Reshaping a minibinder for a Eubacterium FMN reductase-like protein

The starting design is a helical minibinder of 66 residues, which lays its first and third helices against an NADPH-dependent FMN reductase-like domain-containing protein from Eubacterium. Every structure and binding effect here is computed, not measured.

The target: MKIVGIHGSPRPQGNSTVLVDAVLEGAKEKGAAVQSFNLNALNIKGCQACGACHKNKDIFCVQKDDMERIYEAIADADAVVIGSPIYMAQMSAQTMLFLNRLYAFMYTTQDGKSHFKIGPKRVVTVYSQGAPMAGHYVPYFDMSDASFGMMLQGKVESRIVCANAYTDELIADAREAGKKLAE

The starting binder: HPALDDALDRAEDFIKFAPDPAEEKREFERELQRILEALENGELDDEEVKDEAESALIDAFHEVMQ

In silico complex, binder last:
């Protein structure tokens, strides 16, 4: 079992960072191999809308940046854990760059039909928000989760939301999600 | 067919964001039914049904979520 963690927070000790790490620790307790990426520490450009990836199932994106390592890690993984803070009612810019670049996992055959280049992945999402009501952004989370699920050929099986501050109970819930992900 | 059932289950996550979710669901179900009929008529085999279901799902997602 291989699991990739994606940190969308610019803060090394941000609430989503702590909770993503808790999910990954739960998975490691079950013997999973874990690799994580701090998006803010990487050089990742936005999708250039060039379409080159969709014409070639043997590559991911033609851009030569740090997404190359992420594409390879996710392609080899069984699961992906994605965390982001909520800024201006949206995921961080770093997380949005990552999401936009997942478009490279699709290709189109000459008959105009679309396919995925990778096998299905299990997905866990983690969001941290300043607003104290955990349900405040659910419509947005439903949209972002639908996008992550589709691009990774799965469904988000757990969503973890930190409203304002995490508790020991939320940390335990995150660890449990990681254990389930590794089973 | 498992591939058609899986496609419908995955579509549920985004169909609710369509301007008319009920009409979007009916249209997607009609497309899945066309794929099933093609299998029954011998026009597709089981692996081709998987490919068609995948393509139909991606097309529906693009239409709703862009």

The binder's first helix runs past target Asp142, Met143 and the loop holding Lys155. Its third meets the target strand from Lys113 to Phe116 and the helix bearing Met150. Each candidate swaps binder residues in the parent sequence, the best design so far. Residues numbered above 100 always belong to the target.

Is p.Lys16His + p.Phe17Lys + p.Asp51Gln predicted to outperform the starting design? Lys16 forms a salt bridge with target Asp142, Phe17 rests against Asp142 and Met143, and Asp51 touches His115. No, it underperforms. His16 finds no lasting partner, Lys17 keeps only Met143, and Gln51 merely grazes His115. Losing both a charge pair and an aromatic ring probably loosens the first helix.

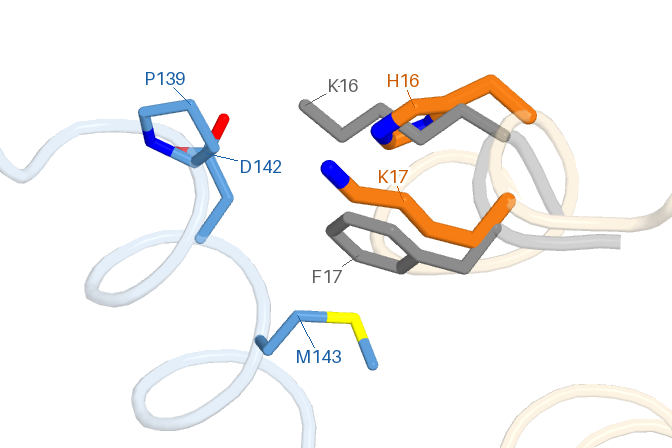
Binder swaps p.Phe17Lys and p.Lys16His by target Pro139, Asp142 and Met143, with old side chains gray, new ones orange and target residues blue. Dashes in these pictures mark polar contacts in a single prediction; the text follows the consensus of the predictions, so the two can differ.

Would p.Asp9Glu + p.Phe17Asn + p.Phe61Leu make a stronger or weaker predicted binder? Asp9 has a backbone hydrogen bond to target Lys155, Phe17 covers Asp142 and Met143, and Phe61 sits against Ser147, Met150 and Met151. Far weaker, the prediction suggests. The binder has no reliable placement, so new contacts cannot be read, but removing a ring from each contacting helix is a plausible cause.

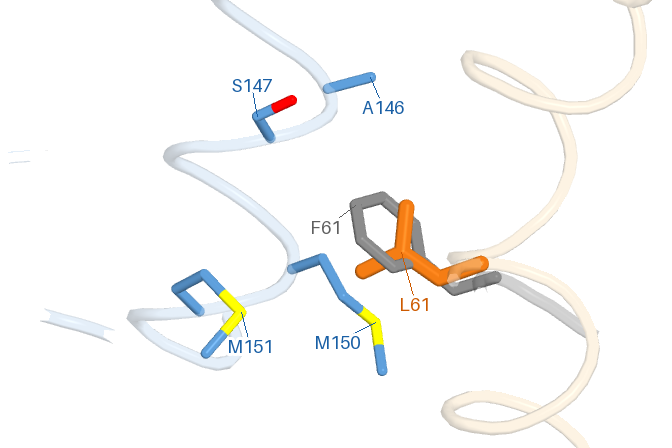
The p.Phe61Leu swap among target Ala146, Ser147, Met150 and Met151.

Does p.Glu52Thr + p.Phe61Met tend to improve or spoil modelled binding? Glu52 pairs with target Lys113, and Phe61 lies on Ser147 and its neighboring methionines. It tends to spoil predicted binding. Thr52 cannot make the salt bridge, while Met61 reaches Met106 and Met150 but leaves Ser147 and Met151. Either the missing charge or the loss of a broad, rigid ring could be responsible.

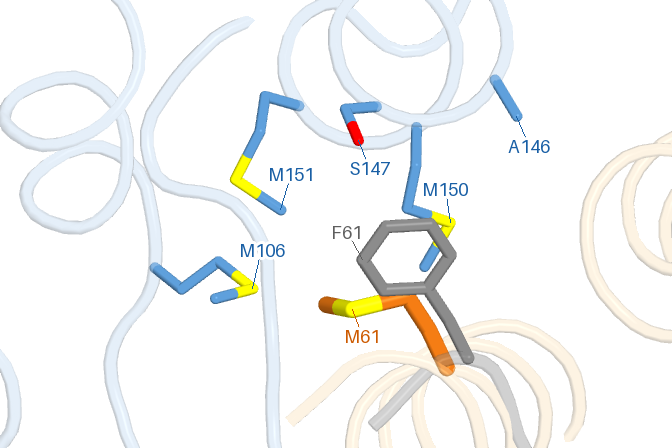
The p.Phe61Met swap near target Met106, Ser147, Met150 and Met151.

Will p.Asp46Glu + p.Ile58Ala raise, lower or preserve computed binding? Asp46 has no regular target partner, whereas Ile58 nestles against Met106, Ser114, His115 and Phe116. It preserves it, by prediction. Glu46 stays clear of the target, and Ala58 retains only Ser114 and Phe116. Binder Asp59 gains hydrogen bonds to Ser114, perhaps compensating, although Asp9 and Arg10 lose contacts with the Lys155 loop. The parent sequence stays.

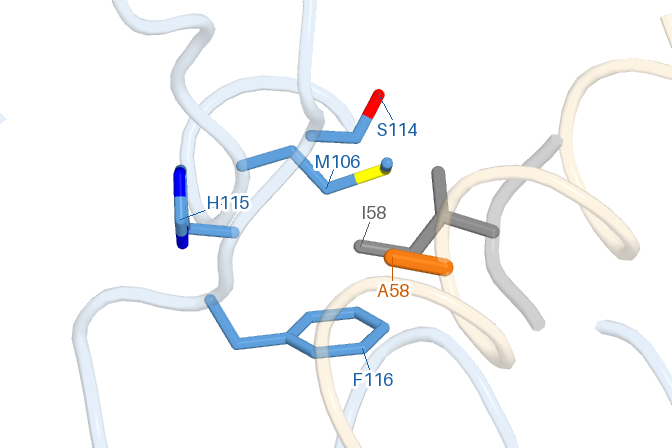
The p.Ile58Ala swap beside target Met106, Ser114, His115 and Phe116.

Is p.Phe14Leu + p.Ser55Tyr predicted to bind less well than the parent sequence? Phe14 brushes target Ala146 and Met150, and Ser55 touches Lys113 while hydrogen bonding to the backbone of Ser114. Yes, far less well in the model, with no dependable docking. Serine fits close to the strand, where tyrosine may be too bulky, though this candidate also removes a first-helix ring.

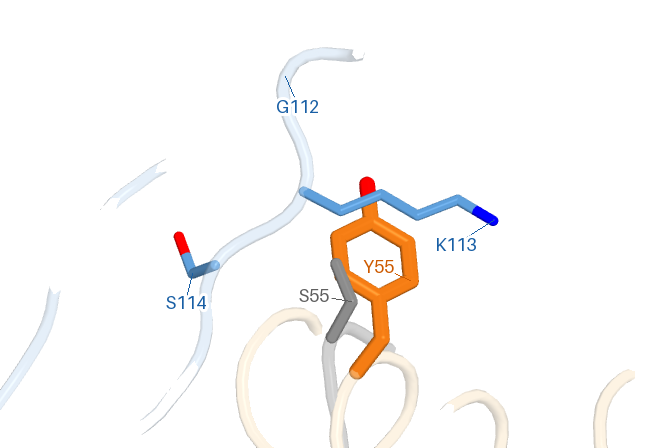
The p.Ser55Tyr swap next to target Gly112, Lys113 and Ser114.

Does p.Asp51Glu + p.His62Tyr improve or worsen modelled binding? Asp51 leans on target His115, and His62 only just reaches Tyr103. Neither; the prediction looks neutral, and the parent sequence stays. Tyr62 settles against Tyr103 and Met106, but Glu51 lets go of His115, and binder Glu54 loses its hydrogen bonds to His115 and Phe116. The gain and losses may cancel.

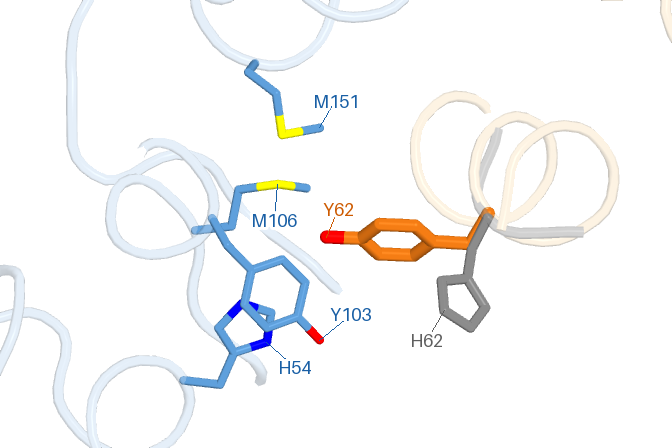
The p.His62Tyr swap near target His54, Tyr103, Met106 and Met151.

Is it fair to expect p.Lys16Arg + p.Asp51Asn to outperform the parent sequence? Lys16 pairs with target Asp142, and Asp51 contacts His115. No, predicted performance is on par, so neither swap is kept. Arg16 maintains the salt bridge and Asn51 still meets His115. Either positive side chain seems to serve at position 16, while position 51 appears not to need a charge.

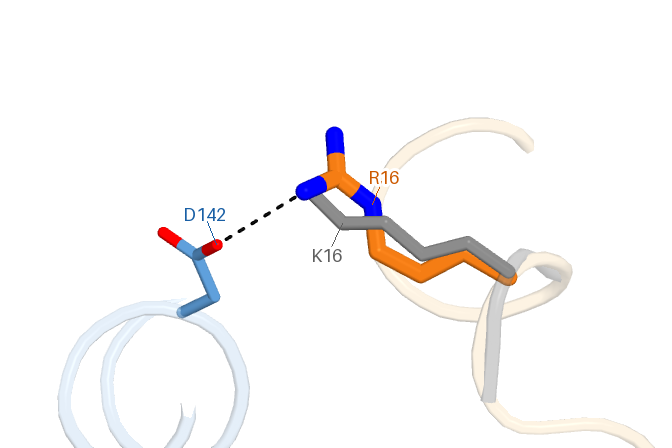
The p.Lys16Arg swap facing target Asp142.

Would p.Asp13Pro + p.Asp51Leu be a stronger or weaker candidate? Asp13 forms a salt bridge with target Lys155, and Asp51 lies against His115. Stronger, it seems from the model, and it becomes the parent sequence. Pro13 fits against Ala146 and Lys155, and Leu51 keeps the His115 contact. Proline often disrupts helices, but here its compact ring may supply useful nonpolar surface. Leucine may likewise suit the face of the histidine, and the two effects cannot be separated.

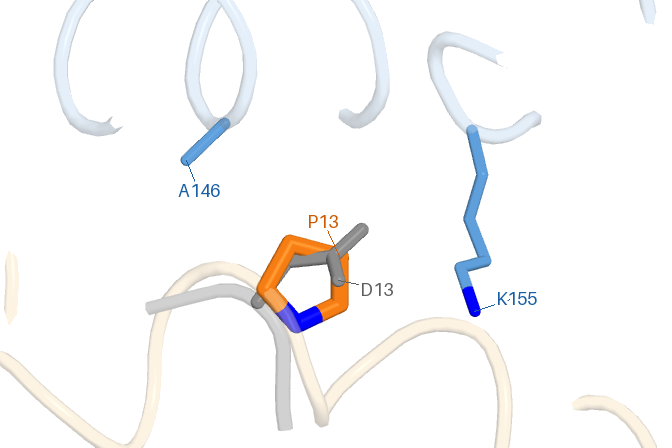
The p.Asp13Pro swap by target Ala146 and Lys155.

Is p.Lys50Arg + p.His62Phe likely to help or hurt? Lys50 makes no lasting target contact, and His62 now rests on Met106. It is predicted to help, and both swaps carry forward. Arg50 remains unengaged, while Phe62 spans Tyr103, Met106 and Met151. A hydrophobic ring should suit that aromatic and sulfur-rich patch, making Phe62 the likelier contributor, although it is not tested alone.

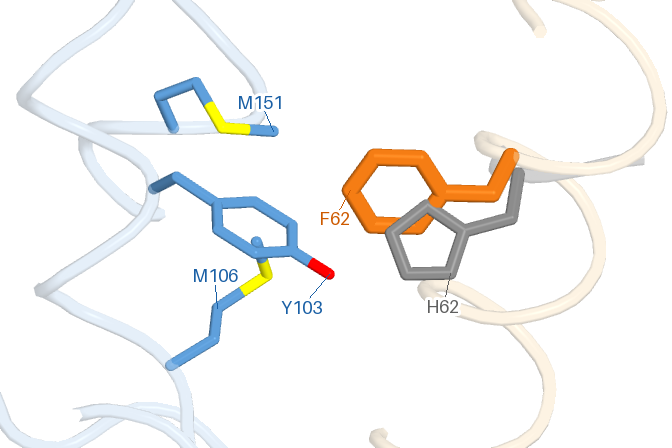
The p.His62Phe swap among target Tyr103, Met106 and Met151.

Does p.Asp9Gln + p.Glu12Tyr raise, lower or preserve computed binding? In the current parent sequence, Asp9 and Glu12 both form salt bridges with target Lys155. It lowers predicted binding sharply. Neither Gln9 nor Tyr12 holds on to the target. With Asp13 already gone, these swaps strip away the lysine's remaining acidic partners, which probably explains the size of the drop.

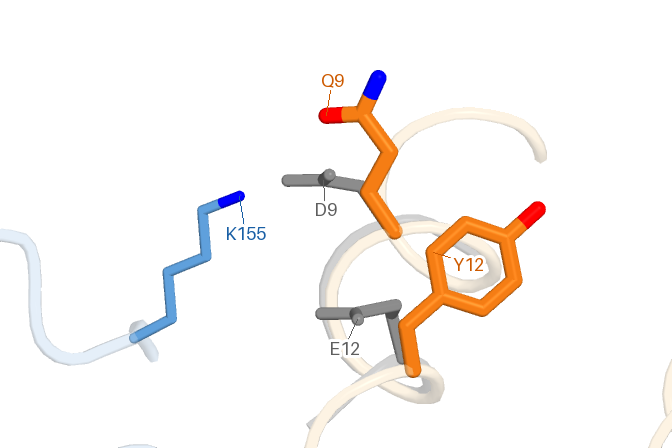
The p.Glu12Tyr and p.Asp9Gln swaps around target Lys155.

Is p.Glu12Ile + p.Phe17Ala + p.Glu54Val predicted to bind less well than the parent sequence? Glu12 pairs with target Lys155, Phe17 lies over Asp142 and Met143, and Glu54 touches Phe116 and hydrogen bonds to His115 and Gln153. Yes, it is expected to bind much less well, and its position on the target is uncertain. A salt bridge, a ring and hydrogen-bonding groups all go at once, so no single swap can take the blame.

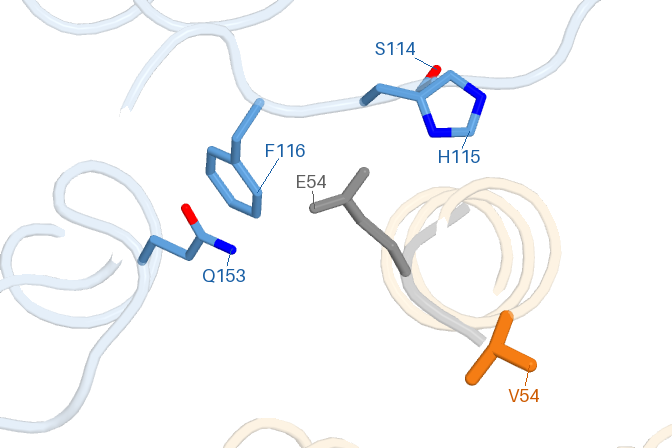
The p.Glu54Val swap, overlaid on the parent's pose, near target Ser114, His115, Phe116 and Gln153.

Can we expect p.Pro13Ala + p.Phe61Leu + p.Phe62Ser to improve or worsen binding? Pro13 touches target Ala146 and Lys155, while the phenylalanines together cover Tyr103, Met106, Ser147, Met150 and Met151. The model has it worsening greatly, with no trustworthy binding arrangement. Smaller side chains probably leave the methionine patch poorly covered. Leu61 again appears in a steep decline, though again with other swaps.

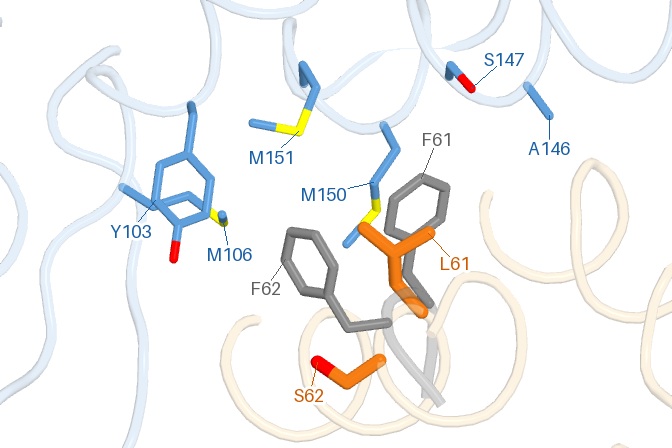
The p.Phe61Leu and p.Phe62Ser swaps by target Tyr103, Met106, Ser147, Met150 and Met151.

Is p.Arg10Ile + p.Pro13Asp + p.Leu51Asp predicted to beat the parent sequence? Arg10 lies along target Gln153 and Lys155, Pro13 meets Ala146 and Lys155, and Leu51 touches His115. No, it falls short. Ile10 contacts Gly154, Asp13 restores its salt bridge, and Asp51 stays by His115, while binder Phe14 loses Met150. Undoing the earlier proline and leucine pair is a likely cause, which leaves the isoleucine's own effect unclear.

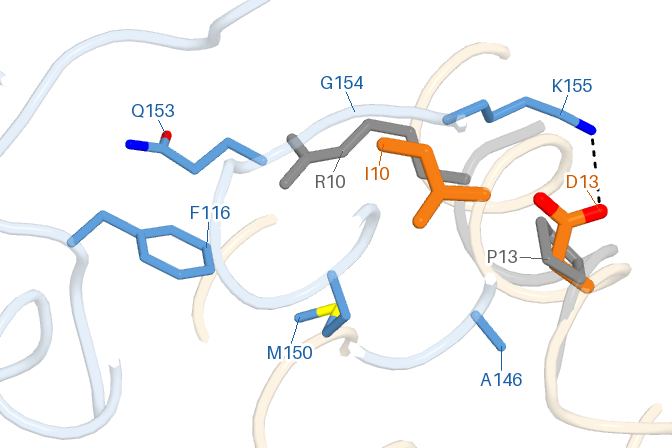
The p.Arg10Ile and p.Pro13Asp swaps near target Ala146, Met150, Gln153, Gly154 and Lys155.

Would p.Asp6Arg + p.Arg10Ile + p.Phe61Tyr be expected to bind more strongly or more weakly? Asp6 has no settled target contact, Arg10 flanks Gln153 and Lys155, and Phe61 covers Ser147, Met150 and Met151. More strongly, by prediction, making this the new parent sequence. Arg6 reaches Pro120, and Ile10 tucks against Met150, Gln153 and Gly154. Tyr61 keeps the ring's contacts and adds a hydrogen bond to Ser147. Any of these could contribute, apparently outweighing binder Glu54's lost bonds to His115 and Gln153.

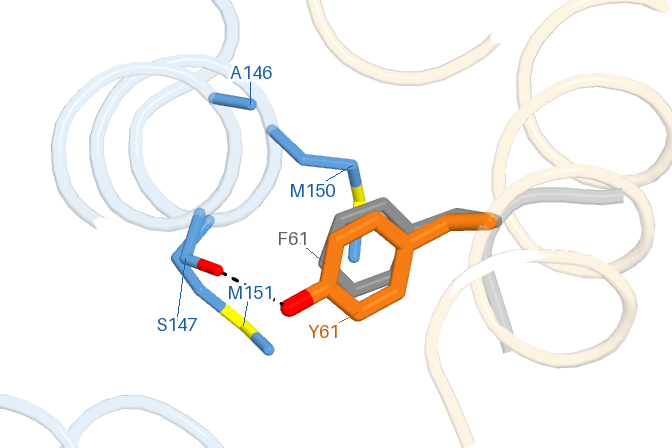
The p.Phe61Tyr swap among target Ala146, Ser147, Met150 and Met151.

Does p.Ser55Asp + p.Tyr61His tend to improve or spoil modelled binding? Ser55 touches target Lys113, and Tyr61 bonds to Ser147 while lying on Met150 and Met151. It spoils predicted binding badly. Asp55 keeps Lys113 and gains hydrogen bonds to the Ser114 backbone, but His61 retains only Met150, which binder Phe14 loses. The smaller, more polar ring seems a poor cover for the methionines.

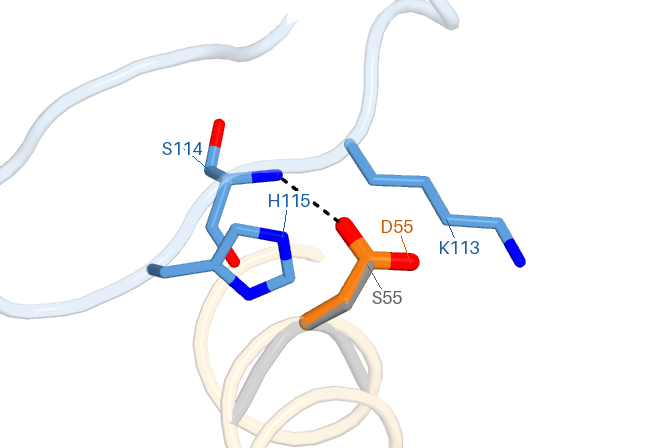
The p.Ser55Asp swap beside target Lys113, Ser114 and His115.

Will p.Ile10Leu + p.Phe14Trp raise, lower or preserve predicted binding? Both original residues touch target Met150, and Ile10 also meets Gln153 and Gly154. It lowers it in the model. Trp14 stays on Met150, but Leu10 slips off it and binder Arg6 loses Pro120, even as Glu54 and Ser55 regain hydrogen bonds to the strand. Side-chain shape may matter here as much as hydrophobicity.

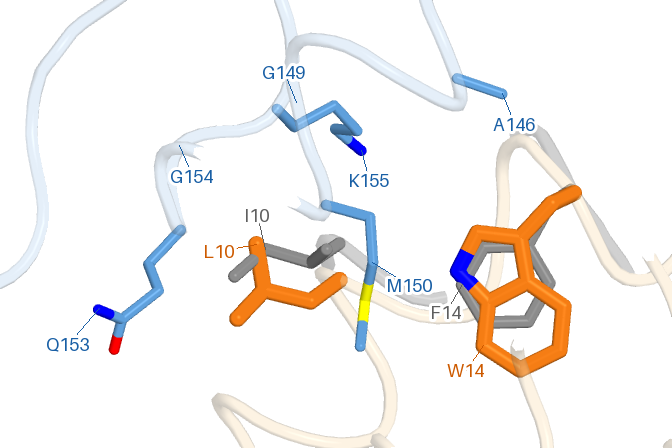
The p.Ile10Leu and p.Phe14Trp swaps near target Ala146, Met150, Gln153 and Gly154.

Is p.Ile10Pro + p.Glu54Lys + p.Ser55Arg expected to bind less well than the parent sequence? Ile10 sits against target Met150, Gln153 and Gly154, Glu54 hydrogen bonds to the Phe116 backbone, and Ser55 touches Lys113. Yes, predicted binding is far poorer, and no convincing complex emerges. Another proline could distort the first helix, while the new positive charges could be repelled by Lys113.

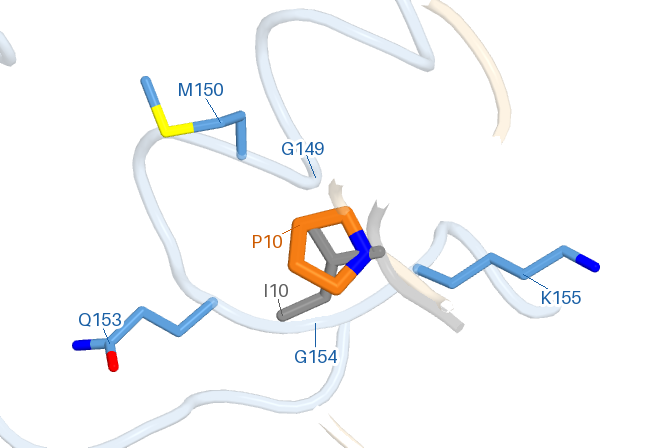
The p.Ile10Pro swap, superimposed on the parent's pose, by target Met150, Gln153, Gly154 and Lys155.

Does p.Glu12Lys + p.Leu57Phe improve or worsen computed binding? Glu12 pairs with target Lys155, and Leu57 rests on Met150. It is predicted to worsen it. Phe57 keeps Met150 and adds Phe116, but Lys12 has no stable partner, and binder Pro13 and Lys16 also lose some contact. Reversing the charge beside Lys155 probably costs more than the larger ring can return.

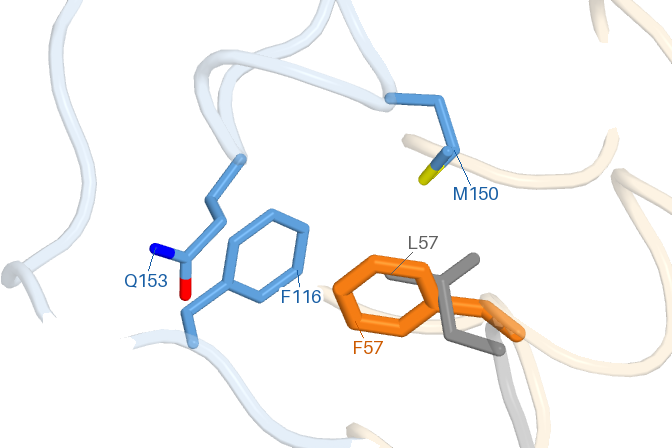
The p.Leu57Phe swap near target Phe116, Met150 and Gln153.

The best design overall carries p.Asp6Arg + p.Arg10Ile + p.Asp13Pro + p.Lys50Arg + p.Asp51Leu + p.Phe61Tyr + p.His62Phe. It is predicted to bind far better than the start, with a confidently modelled interface.

Its sequence: HPALDRALDIAEPFIKFAPDPAEEKREFERELQRILEALENGELDDEEVRLEAESALIDAYFEVMQ

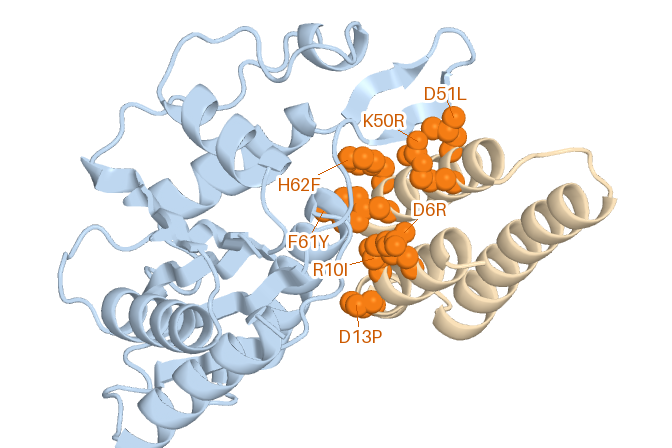
The final complex, with the target pale blue, the binder pale orange and side chains that differ from the start as orange spheres.

The predictions favor nonpolar cover for this target's methionines, flanked by complementary charges. On the binder's third helix, that means Tyr61 over target Met150 and Met151 with a hydrogen bond to Ser147, and Phe62 against Tyr103 and Met106. Along the target strand, they favor Leu51 by His115, acidic Glu52 for Lys113, Glu54 bonding to the Phe116 backbone and a small residue at 55. Position 58 seems to tolerate trimming.

On the first helix, they favor Ile10 and Phe14 against target Met150, compact Pro13 against Ala146, and Phe17 over Met143. Acids at 9 and 12 answer target Lys155, and lysine or arginine at 16 answers Asp142. Because the swaps come in groups, these preferences remain inferences. The changes to avoid, by prediction, are removing the acids around Lys155, giving up the large rings at 17, 61 and 62, and putting bulky or positive side chains at 55, beside Lys113.